Mutating a minibinder against methyltransferase-like protein 9

The target was methyltransferase-like protein 9 from Platyhelminthes, possibly a single domain of it.

Target sequence: MFVLSSKQFASLLSIEAGFQYESLLDLGAGDGMVTQKMAVFFHHVYVTEVSRPMCWRLREHGFTVLDADTWELDPPPSDDGSDTNPVPKRFDVISCLNLLDRCDAPLTMLKRIAGALKPRTGRLVLGIVLPLKQYVETKPDKSASEILDLPDSESWEVQLNHLLSDVLPAAGFELVTWTRVPYLCEGDFTQSFYYLNDLVLVFRVRHTLVIQSGVASPPPTE

Starting minibinder: HMKLKIKPSLGFFLDDDEDVYTQGFLIYLNDKLLIVFSAVVNRDDSDRVLDPNLDVVRELSEEQKEVIREAIESVVESGSRDPYEVEVDR

Computed backbone of the complex, before any changes:
Amino acid sequence: MFVLSSKQFASLLSIEAGFQYESLLDLGAGDGMVTQKMAVFFHHVYVTEVSRPMCWRLREHGFTVLDADTWELDPPPSDDGSDTNPVPKRFDVISCLNLLDRCDAPLTMLKRIAGALKPRTGRLVLGIVLPLKQYVETKPDKSASEILDLPDSESWEVQLNHLLSDVLPAAGFELVTWTRVPYLCEGDFTQSFYYLNDLVLVFRVRHTLVIQSGVASPPPTE
Amino acid sequence: HMKLKIKPSLGFFLDDDEDVYTQGFLIYLNDKLLIVFSAVVNRDDSDRVLDPNLDVVRELSEEQKEVIREAIESVVESGSRDPYEVEVDR
């Protein structure tokens, strides 16, 4: 499903040879196979995952598992008391790979991500398949509480541009770069194969207007 | 006056010889992201960039759309991966 290599990840983030970021948070990391491709560029790797068996595998890879519901709390509690890998308040990179369509509150998730990235230098790496179908496995009716109000269109391009013009900017993001990874899927009763577009997008948090129009920078507190 | 910037993004090669790839673009007007667009490019053949769906950008005149289409075609035909900037008269 997600097929980017370590080289392609580095290219998306413009990572120069020998450079490492301090911290990655990989949301919904699953078994950690994709996480490992990214991990080589970070001193510390944090993950969330709701599946207990997958959390065990993630710990075996050496990743710090955070609670999926409270990971942005400051600071999240450490159950072992170790300070070898203190959980940072803000991360250099947060990856959200093929998760936004499966979470109950994707708009809230985006705002949480924006608040957990380092100012100016933090990056969101978003992986999403278009055309979009929101599907929440844990809900009885499988529907999300928040809708990514995308156009009802079979055109992935129409949906992508609405995502980039409305959804992500409303959460405080602006696009840095992106790539398109088409892949072939086995079909259903009506066709043997079809293509999906797995999009990988890199965002930064927009510079927040510190003040209302006509007002200078906030004064320093003494 | 309009400042058009067309930035190629990371390509994704579809074959082992790296002759066929997807190529993404970011298209800015006056430093604001206007639209993103993707094409399939074949180095051995002059595959064309499909017309981007500029209807998603409601504030454009038909004249502005034509200028943008011509600029995209020029960048794709050049094969350059460097950002391209042009000032255009409306």

All structures and effects here were computed rather than measured, by comparing the scores given to predicted interfaces.

The first step changed binder Lys7 to Ile and Phe25 to Asn. Lys7 had hydrogen-bonded to the backbone of target Val176, and the backbone of Phe25 to target Trp178. Predicted binding was far weaker, and the variant could not be placed reliably. Isoleucine cannot make a side-chain hydrogen bond and asparagine may support a strand less well than phenylalanine, so either could have been responsible.

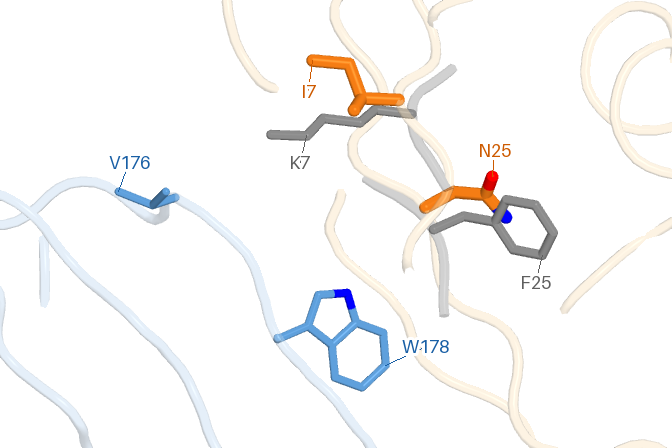
Lys7 to Ile and Phe25 to Asn, overlaid on the earlier pose near target Val176 and Trp178, with old side chains gray, new ones orange and target residues blue. These views use one predicted model apiece and draw its polar contacts as dashes; the description keeps to bonds found in a majority of the models.

Next came Ser9 to Lys and Val40 to Tyr. In a binder loop, Ser9 had rested against target Trp178 and hydrogen-bonded to its backbone, while Val40 only grazed target Arg180. Predicted affinity fell sharply, leaving no trustworthy pose. Both replacements are larger, so crowding is one possible explanation.

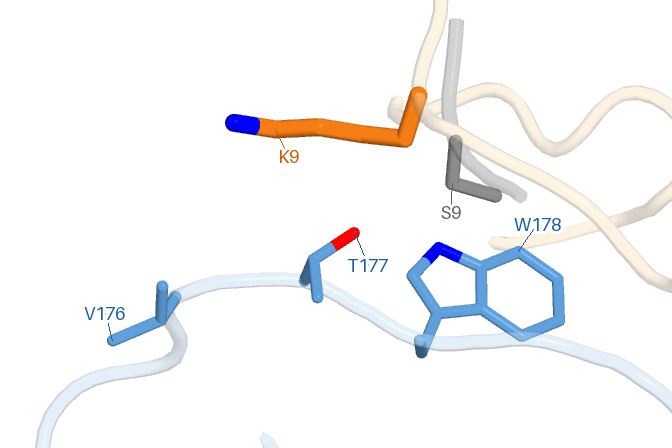
Ser9 to Lys, with target Val176, Thr177 and Trp178.

Tyr28 to Arg was then paired with Ser38 to Arg. Tyr28 had brushed target Leu175 and Val176. Ser38, in the binder's third strand, lay against target Trp156, Trp178 and Arg180 and hydrogen-bonded to that arginine. The pair was predicted to weaken binding greatly, and the arrangement of the complex became uncertain. A long, positive side chain at 38 may have been repelled by target Arg180.

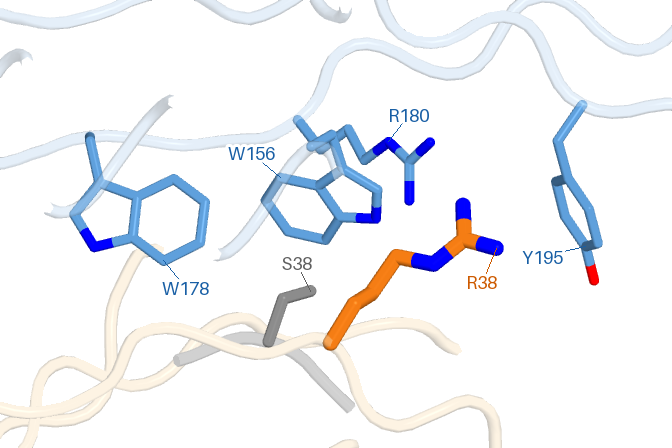
Ser38 to Arg, with target Trp156, Trp178, Arg180 and Tyr195.

Another step combined Phe13 to Tyr, at a loop position with no lasting target contact, and Ser38 to Gln, again beside target Arg180 and the two tryptophans. Predicted binding was stronger, and this became the best design so far. In a shifted pose, Tyr13 lightly touched target Gln8, and Gln38 hydrogen-bonded to both Arg180 and its backbone. Binder Thr22 lost its bond to that backbone, while the backbones of binder Leu10 and Leu34 gained bonds to target Thr177 and Asn161, respectively. Glutamine's longer reach and uncharged amide plausibly suit this site, though Tyr13 may share the credit.

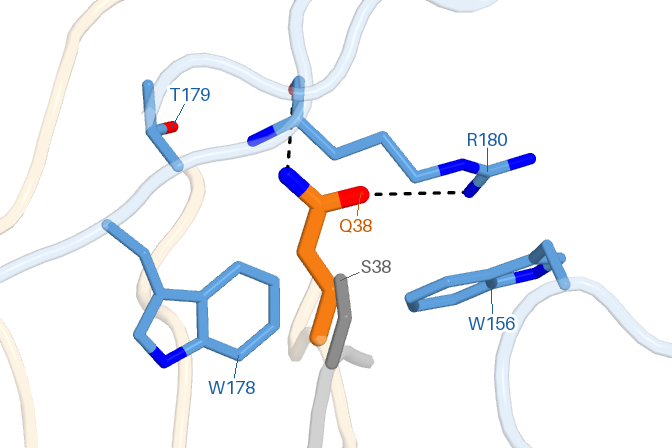
Ser38 to Gln, with target Trp156, Trp178, Thr179 and Arg180.

On that design, Leu34 to Tyr altered the strand residue whose backbone now bonded to target Asn161. The variant was inferior by the score. The pose moved, Tyr34 made no persistent contact, and neighboring Leu33 also left Asn161. A side chain can influence where its backbone sits, and the larger ring may have displaced this stretch of strand.

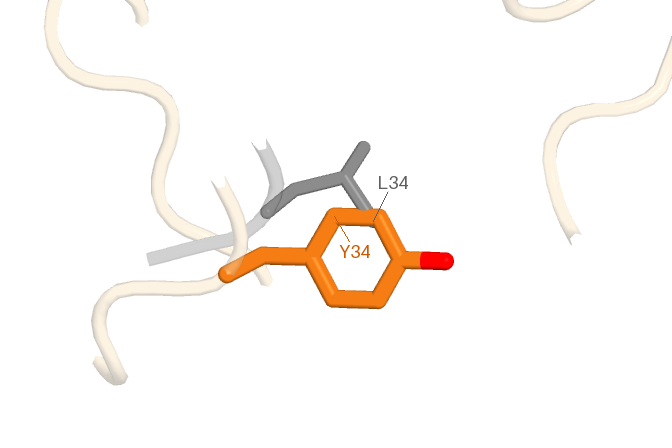
Leu34 to Tyr, with the old binder overlaid on the new pose.

Tyr28 to Arg was then tried alone, at a second-strand position that no longer had regular contact with the target. Predicted affinity rose, and the mutation was kept. Arg28 made no lasting contact either, but binder Leu26 traded target Leu175 for Leu164, Val36 settled against target Asn161, and Gln38 reached target Trp156. The benefit was presumably indirect. It also cast suspicion on Arg38 in the earlier pairing, although the background had since changed.

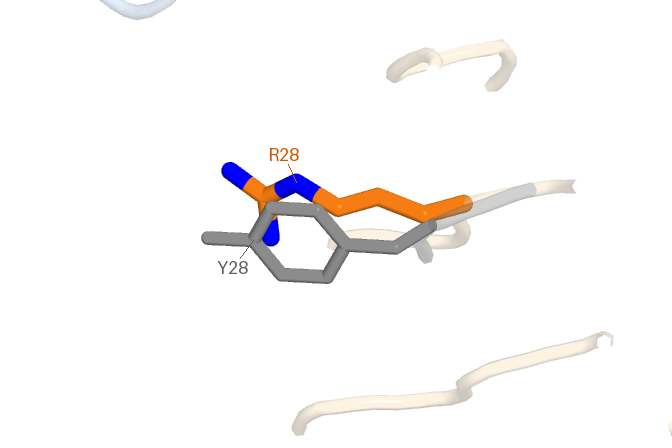
Tyr28 to Arg, with no target residue near enough to draw.

Val36 to Ala shortened a third-strand side chain nestled among target Trp156, Glu157, Leu160, Asn161 and Trp178. This was predicted to weaken binding severely. As the pose shifted, Ala36 kept its packing only with Leu160 and Trp178, and its backbone bonded to Asn161. A lone methyl group probably could not fill this largely hydrophobic patch as branched valine had.

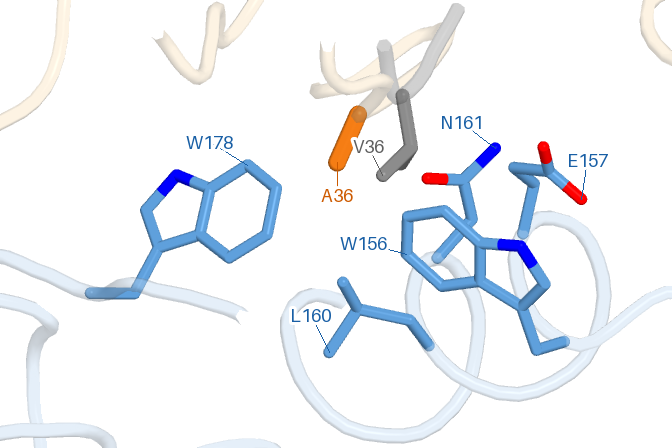
Val36 to Ala, with target Trp156, Glu157, Leu160, Asn161 and Trp178.

Asp55 to Tyr concerned a binder loop residue with no consistent target contact. Predicted binding was much weaker. Tyr55 found no partner, and binder Val36 lost touch with target Trp156. The aspartate may have helped shape its loop, but the contacts say little about why the loss was so large.

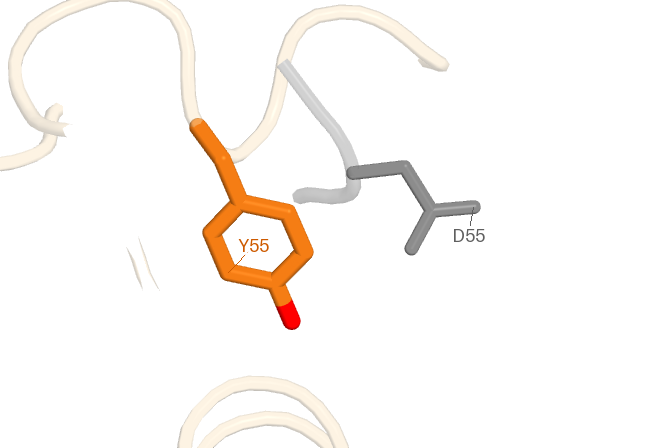
Asp55 to Tyr, with the old binder overlaid on the new pose.

Lys5 to Glu reversed a charge in the binder's first strand, where the lysine had not engaged the target. Predicted affinity dropped steeply. Glu5 formed no stable contact, and binder Leu26 parted from target Leu164. The binder is already acidic, so more negative charge may have been unfavorable, though the contacts do not establish that.

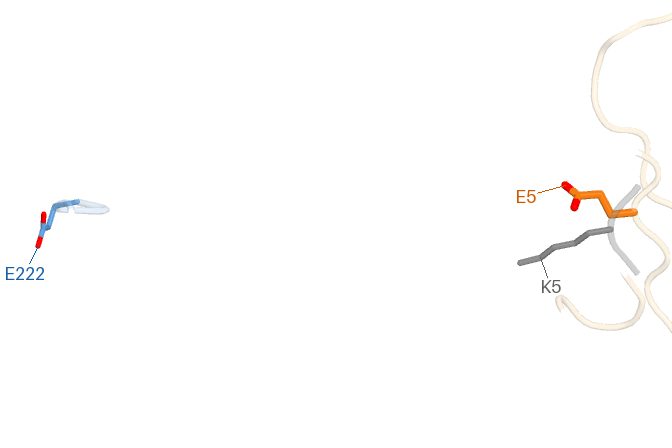
Lys5 to Glu, with target Glu222.

Leu54 to Ser replaced a hydrophobic loop residue that had no regular partner on the target. By the score, the variant was far inferior. Ser54 also stayed clear of the target, but the pose changed: binder Val36 lost target Trp156, Glu157 and Leu160, while its neighbors Ile35 and Phe37 met target Trp178. The leucine may have braced the binder so that this strand presented Val36 to the patch.

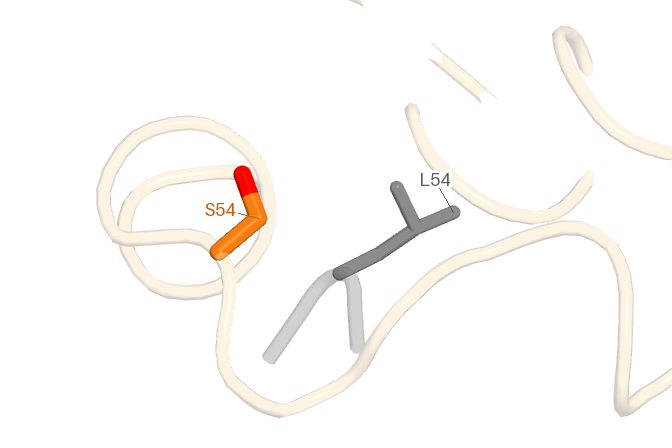
Leu54 to Ser, with the old binder overlaid on the new pose.

Asp16 to Thr came together with Glu85 to Asp. Loop residue Asp16 had skimmed target Ser5 and Lys7, whereas Glu85, in the fifth strand, had no lasting contact. Predicted binding weakened considerably. Neither new residue held the target, and in the altered pose binder Val36 lost target Trp156 and Glu157. Removing a negative charge near target Lys7 may have mattered, but the two mutations were not separated.

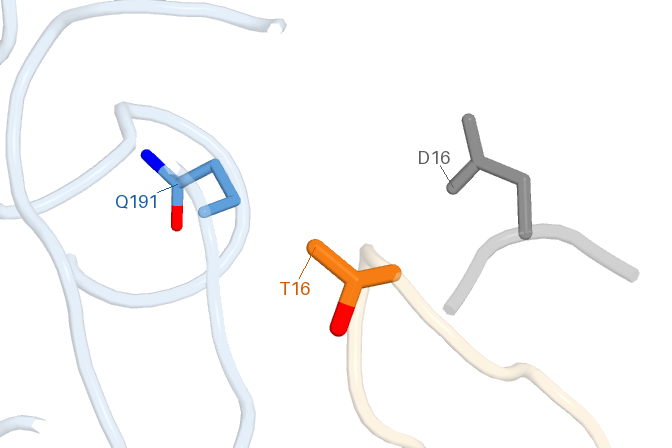
Asp16 to Thr, with the old binder overlaid on the new pose and target Gln191 shown.

The following step joined Asp16 to Pro with Asp55 to Tyr, changing the aspartate near target Ser5 and Lys7 and the one without a target partner. There was a large fall in predicted affinity. The binder moved, Pro16 made no sustained contact, and Tyr55 leaned against target Glu157. Since Tyr55 alone had already been costly, the proline's share is unknown. A new contact evidently need not improve a design.

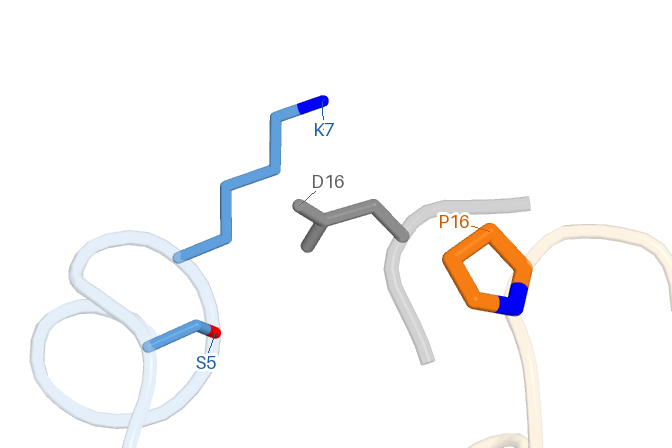
Asp16 to Pro, with target Ser5 and Lys7.

Leu10 to Ala and Asp17 to Glu both lay in the binder's early loop. Leu10 had pressed against target Thr177 and bonded to it through its backbone, while Asp17 had no settled contact. The pair was predicted to strengthen binding, and both mutations were carried forward. Ala10 retained the backbone bond without the packing, and Glu17 had no fixed partner. Binder Ser9 lost its bond to target Trp178, but binder Asp16 now lay against target Lys7 and formed a backbone hydrogen bond with it. The loop may have seated better, through either mutation or both.

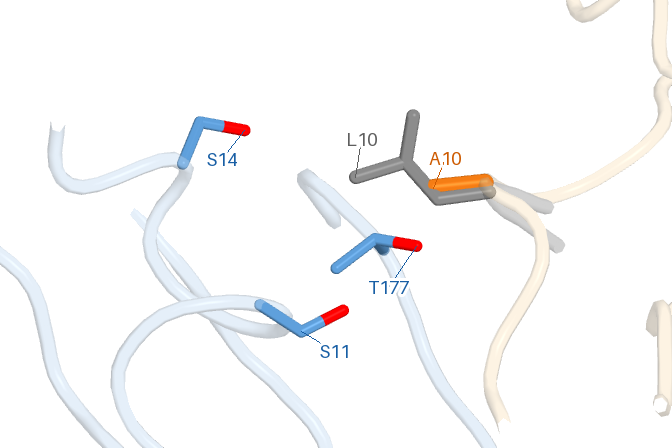
Leu10 to Ala, with target Ser11, Ser14 and Thr177.

Leu29 to His and Tyr84 to Phe changed residues in the second and fifth strands, neither in regular contact with the target. This variant was inferior by the score to the best design so far. The replacements stayed off the interface, yet binder Asp16 lost its hold on target Ser5 and Lys7. Changes within the binder's fold may have reached the loop, though the contacts do not show how.

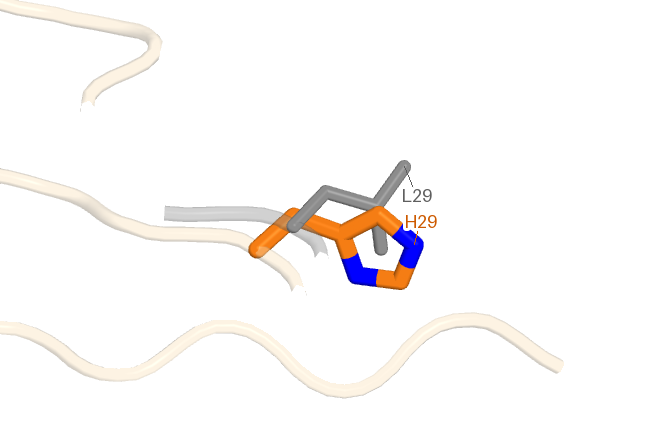
Leu29 to His, with no target residue near enough to draw.

Leu14 to Met tested a loop residue that rested on target Val181 and bonded through its backbone to target Gln8. Predicted binding became far weaker. Met14 merely brushed Gln8, binder Asp16 lost its bond to target Ser5, and binder Leu26 left target Trp178. Methionine is also hydrophobic, so leucine's particular shape probably helped anchor the loop.

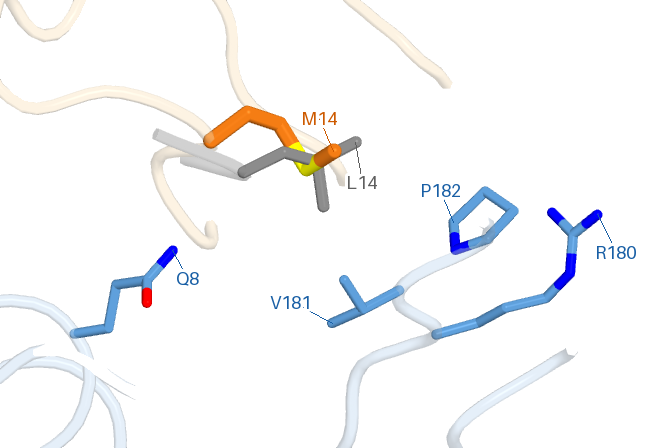
Leu14 to Met, with target Gln8, Arg180, Val181 and Pro182.

Leu14 to Ile was combined with Gln38 to Ser. The leucine had linked target Gln8 and Val181, and the glutamine had lain against target Trp156 and hydrogen-bonded to Arg180. Predicted affinity fell greatly, and no dependable pose emerged. Isoleucine branches closer to the backbone and serine has less reach, so either site may have suffered. Serine had been tolerated in the starting design, however.

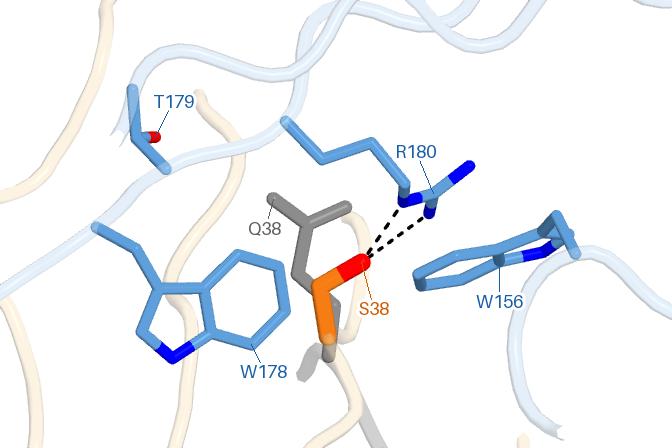
Gln38 to Ser, with target Trp156, Trp178, Thr179 and Arg180.

Phe37 to Val reduced a third-strand residue that had only glancing contact with target Trp178. The mutation was predicted to weaken binding substantially. Val37 still grazed Trp178, but the pose shifted and binder Leu14 lost target Gln8 and Val181. Neighboring side chains in a strand point opposite ways, so the ring may have supported the binder's core behind Val36 and Gln38.

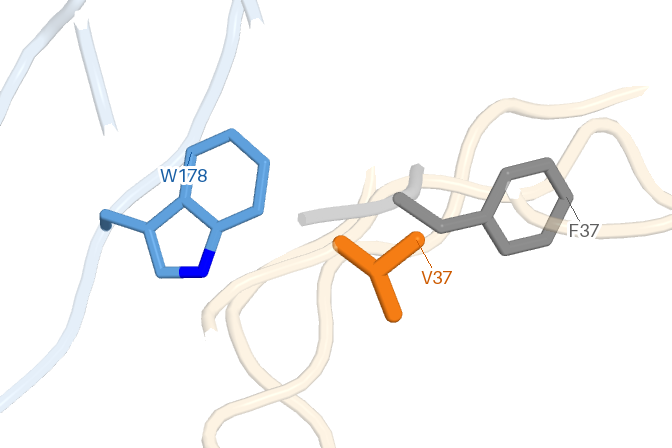
Phe37 to Val, with target Trp178.

Phe12 to Tyr was paired with Gln38 to Val. Loop residue Phe12 had sat against target Gln8, Leu12 and Thr179, and Gln38 had contacted target Trp156 and Arg180. The result was far inferior by the score, with no reliable placement of the binder. Valine cannot reproduce glutamine's side-chain hydrogen bonds, and tyrosine's hydroxyl may have fitted poorly, but neither was tested alone.

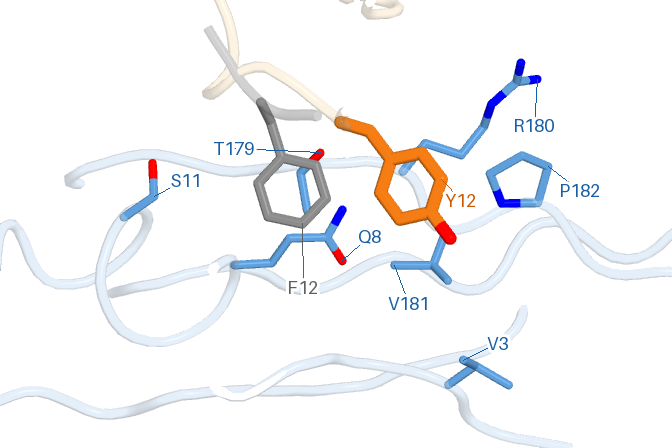
Phe12 to Tyr, with target residues including Gln8, Ser11, Thr179 and Val181.

The best design overall carried Leu10 to Ala, Phe13 to Tyr, Asp17 to Glu, Tyr28 to Arg and Ser38 to Gln. Its predicted binding was far stronger than that of the starting design, and its interface was modelled with confidence.

Final minibinder: HMKLKIKPSAGFYLDDEEDVYTQGFLIRLNDKLLIVFQAVVNRDDSDRVLDPNLDVVRELSEEQKEVIREAIESVVESGSRDPYEVEVDR

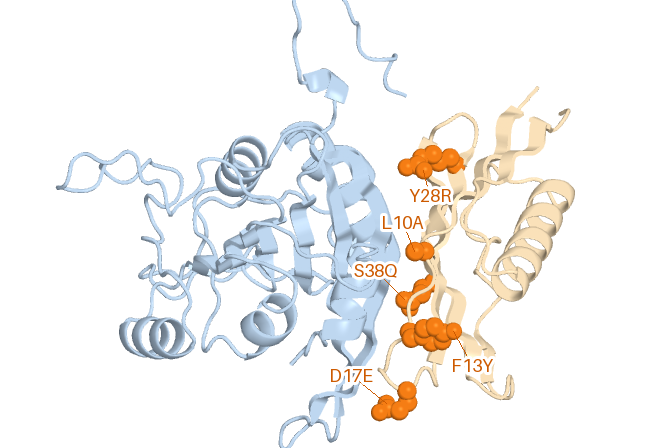
The final complex, with the target pale blue, the binder pale orange and the side chains that differ from the start as orange spheres.

For this target, the predictions favor a binder that pairs a hydrophobic strand surface with a well-seated loop. On the strands, Val36 fills the patch around target Trp156, Leu160 and Trp178, Leu26 covers target Leu164 and Trp178, and Leu33 bonds through its backbone to target Asn161. Position 38 appears to suit an uncharged polar side chain long enough to reach target Arg180 and its backbone, as glutamine does.

In the loop, the predictions favor aromatic Phe12 against target Leu12 and Thr179, and leucine at 14 against target Val181. Backbone hydrogen bonds join binder Ala10 to target Thr177, and binder Tyr13 and Leu14 to target Gln8. Acidic residues suit the end near target Lys7, where binder Asp16 also bonds to target Ser5 and binder Glu18 forms a salt bridge with the lysine.

The predictions argue against shrinking Val36, swapping Leu14 even for a similar residue, enlarging Leu34 to tyrosine and, less certainly, placing a positive charge at 38. Binder positions with little or no target contact also need care: arginine helped at 28, but the substitutions at Lys5, Phe37, Leu54 and Asp55 each greatly weakened predicted binding.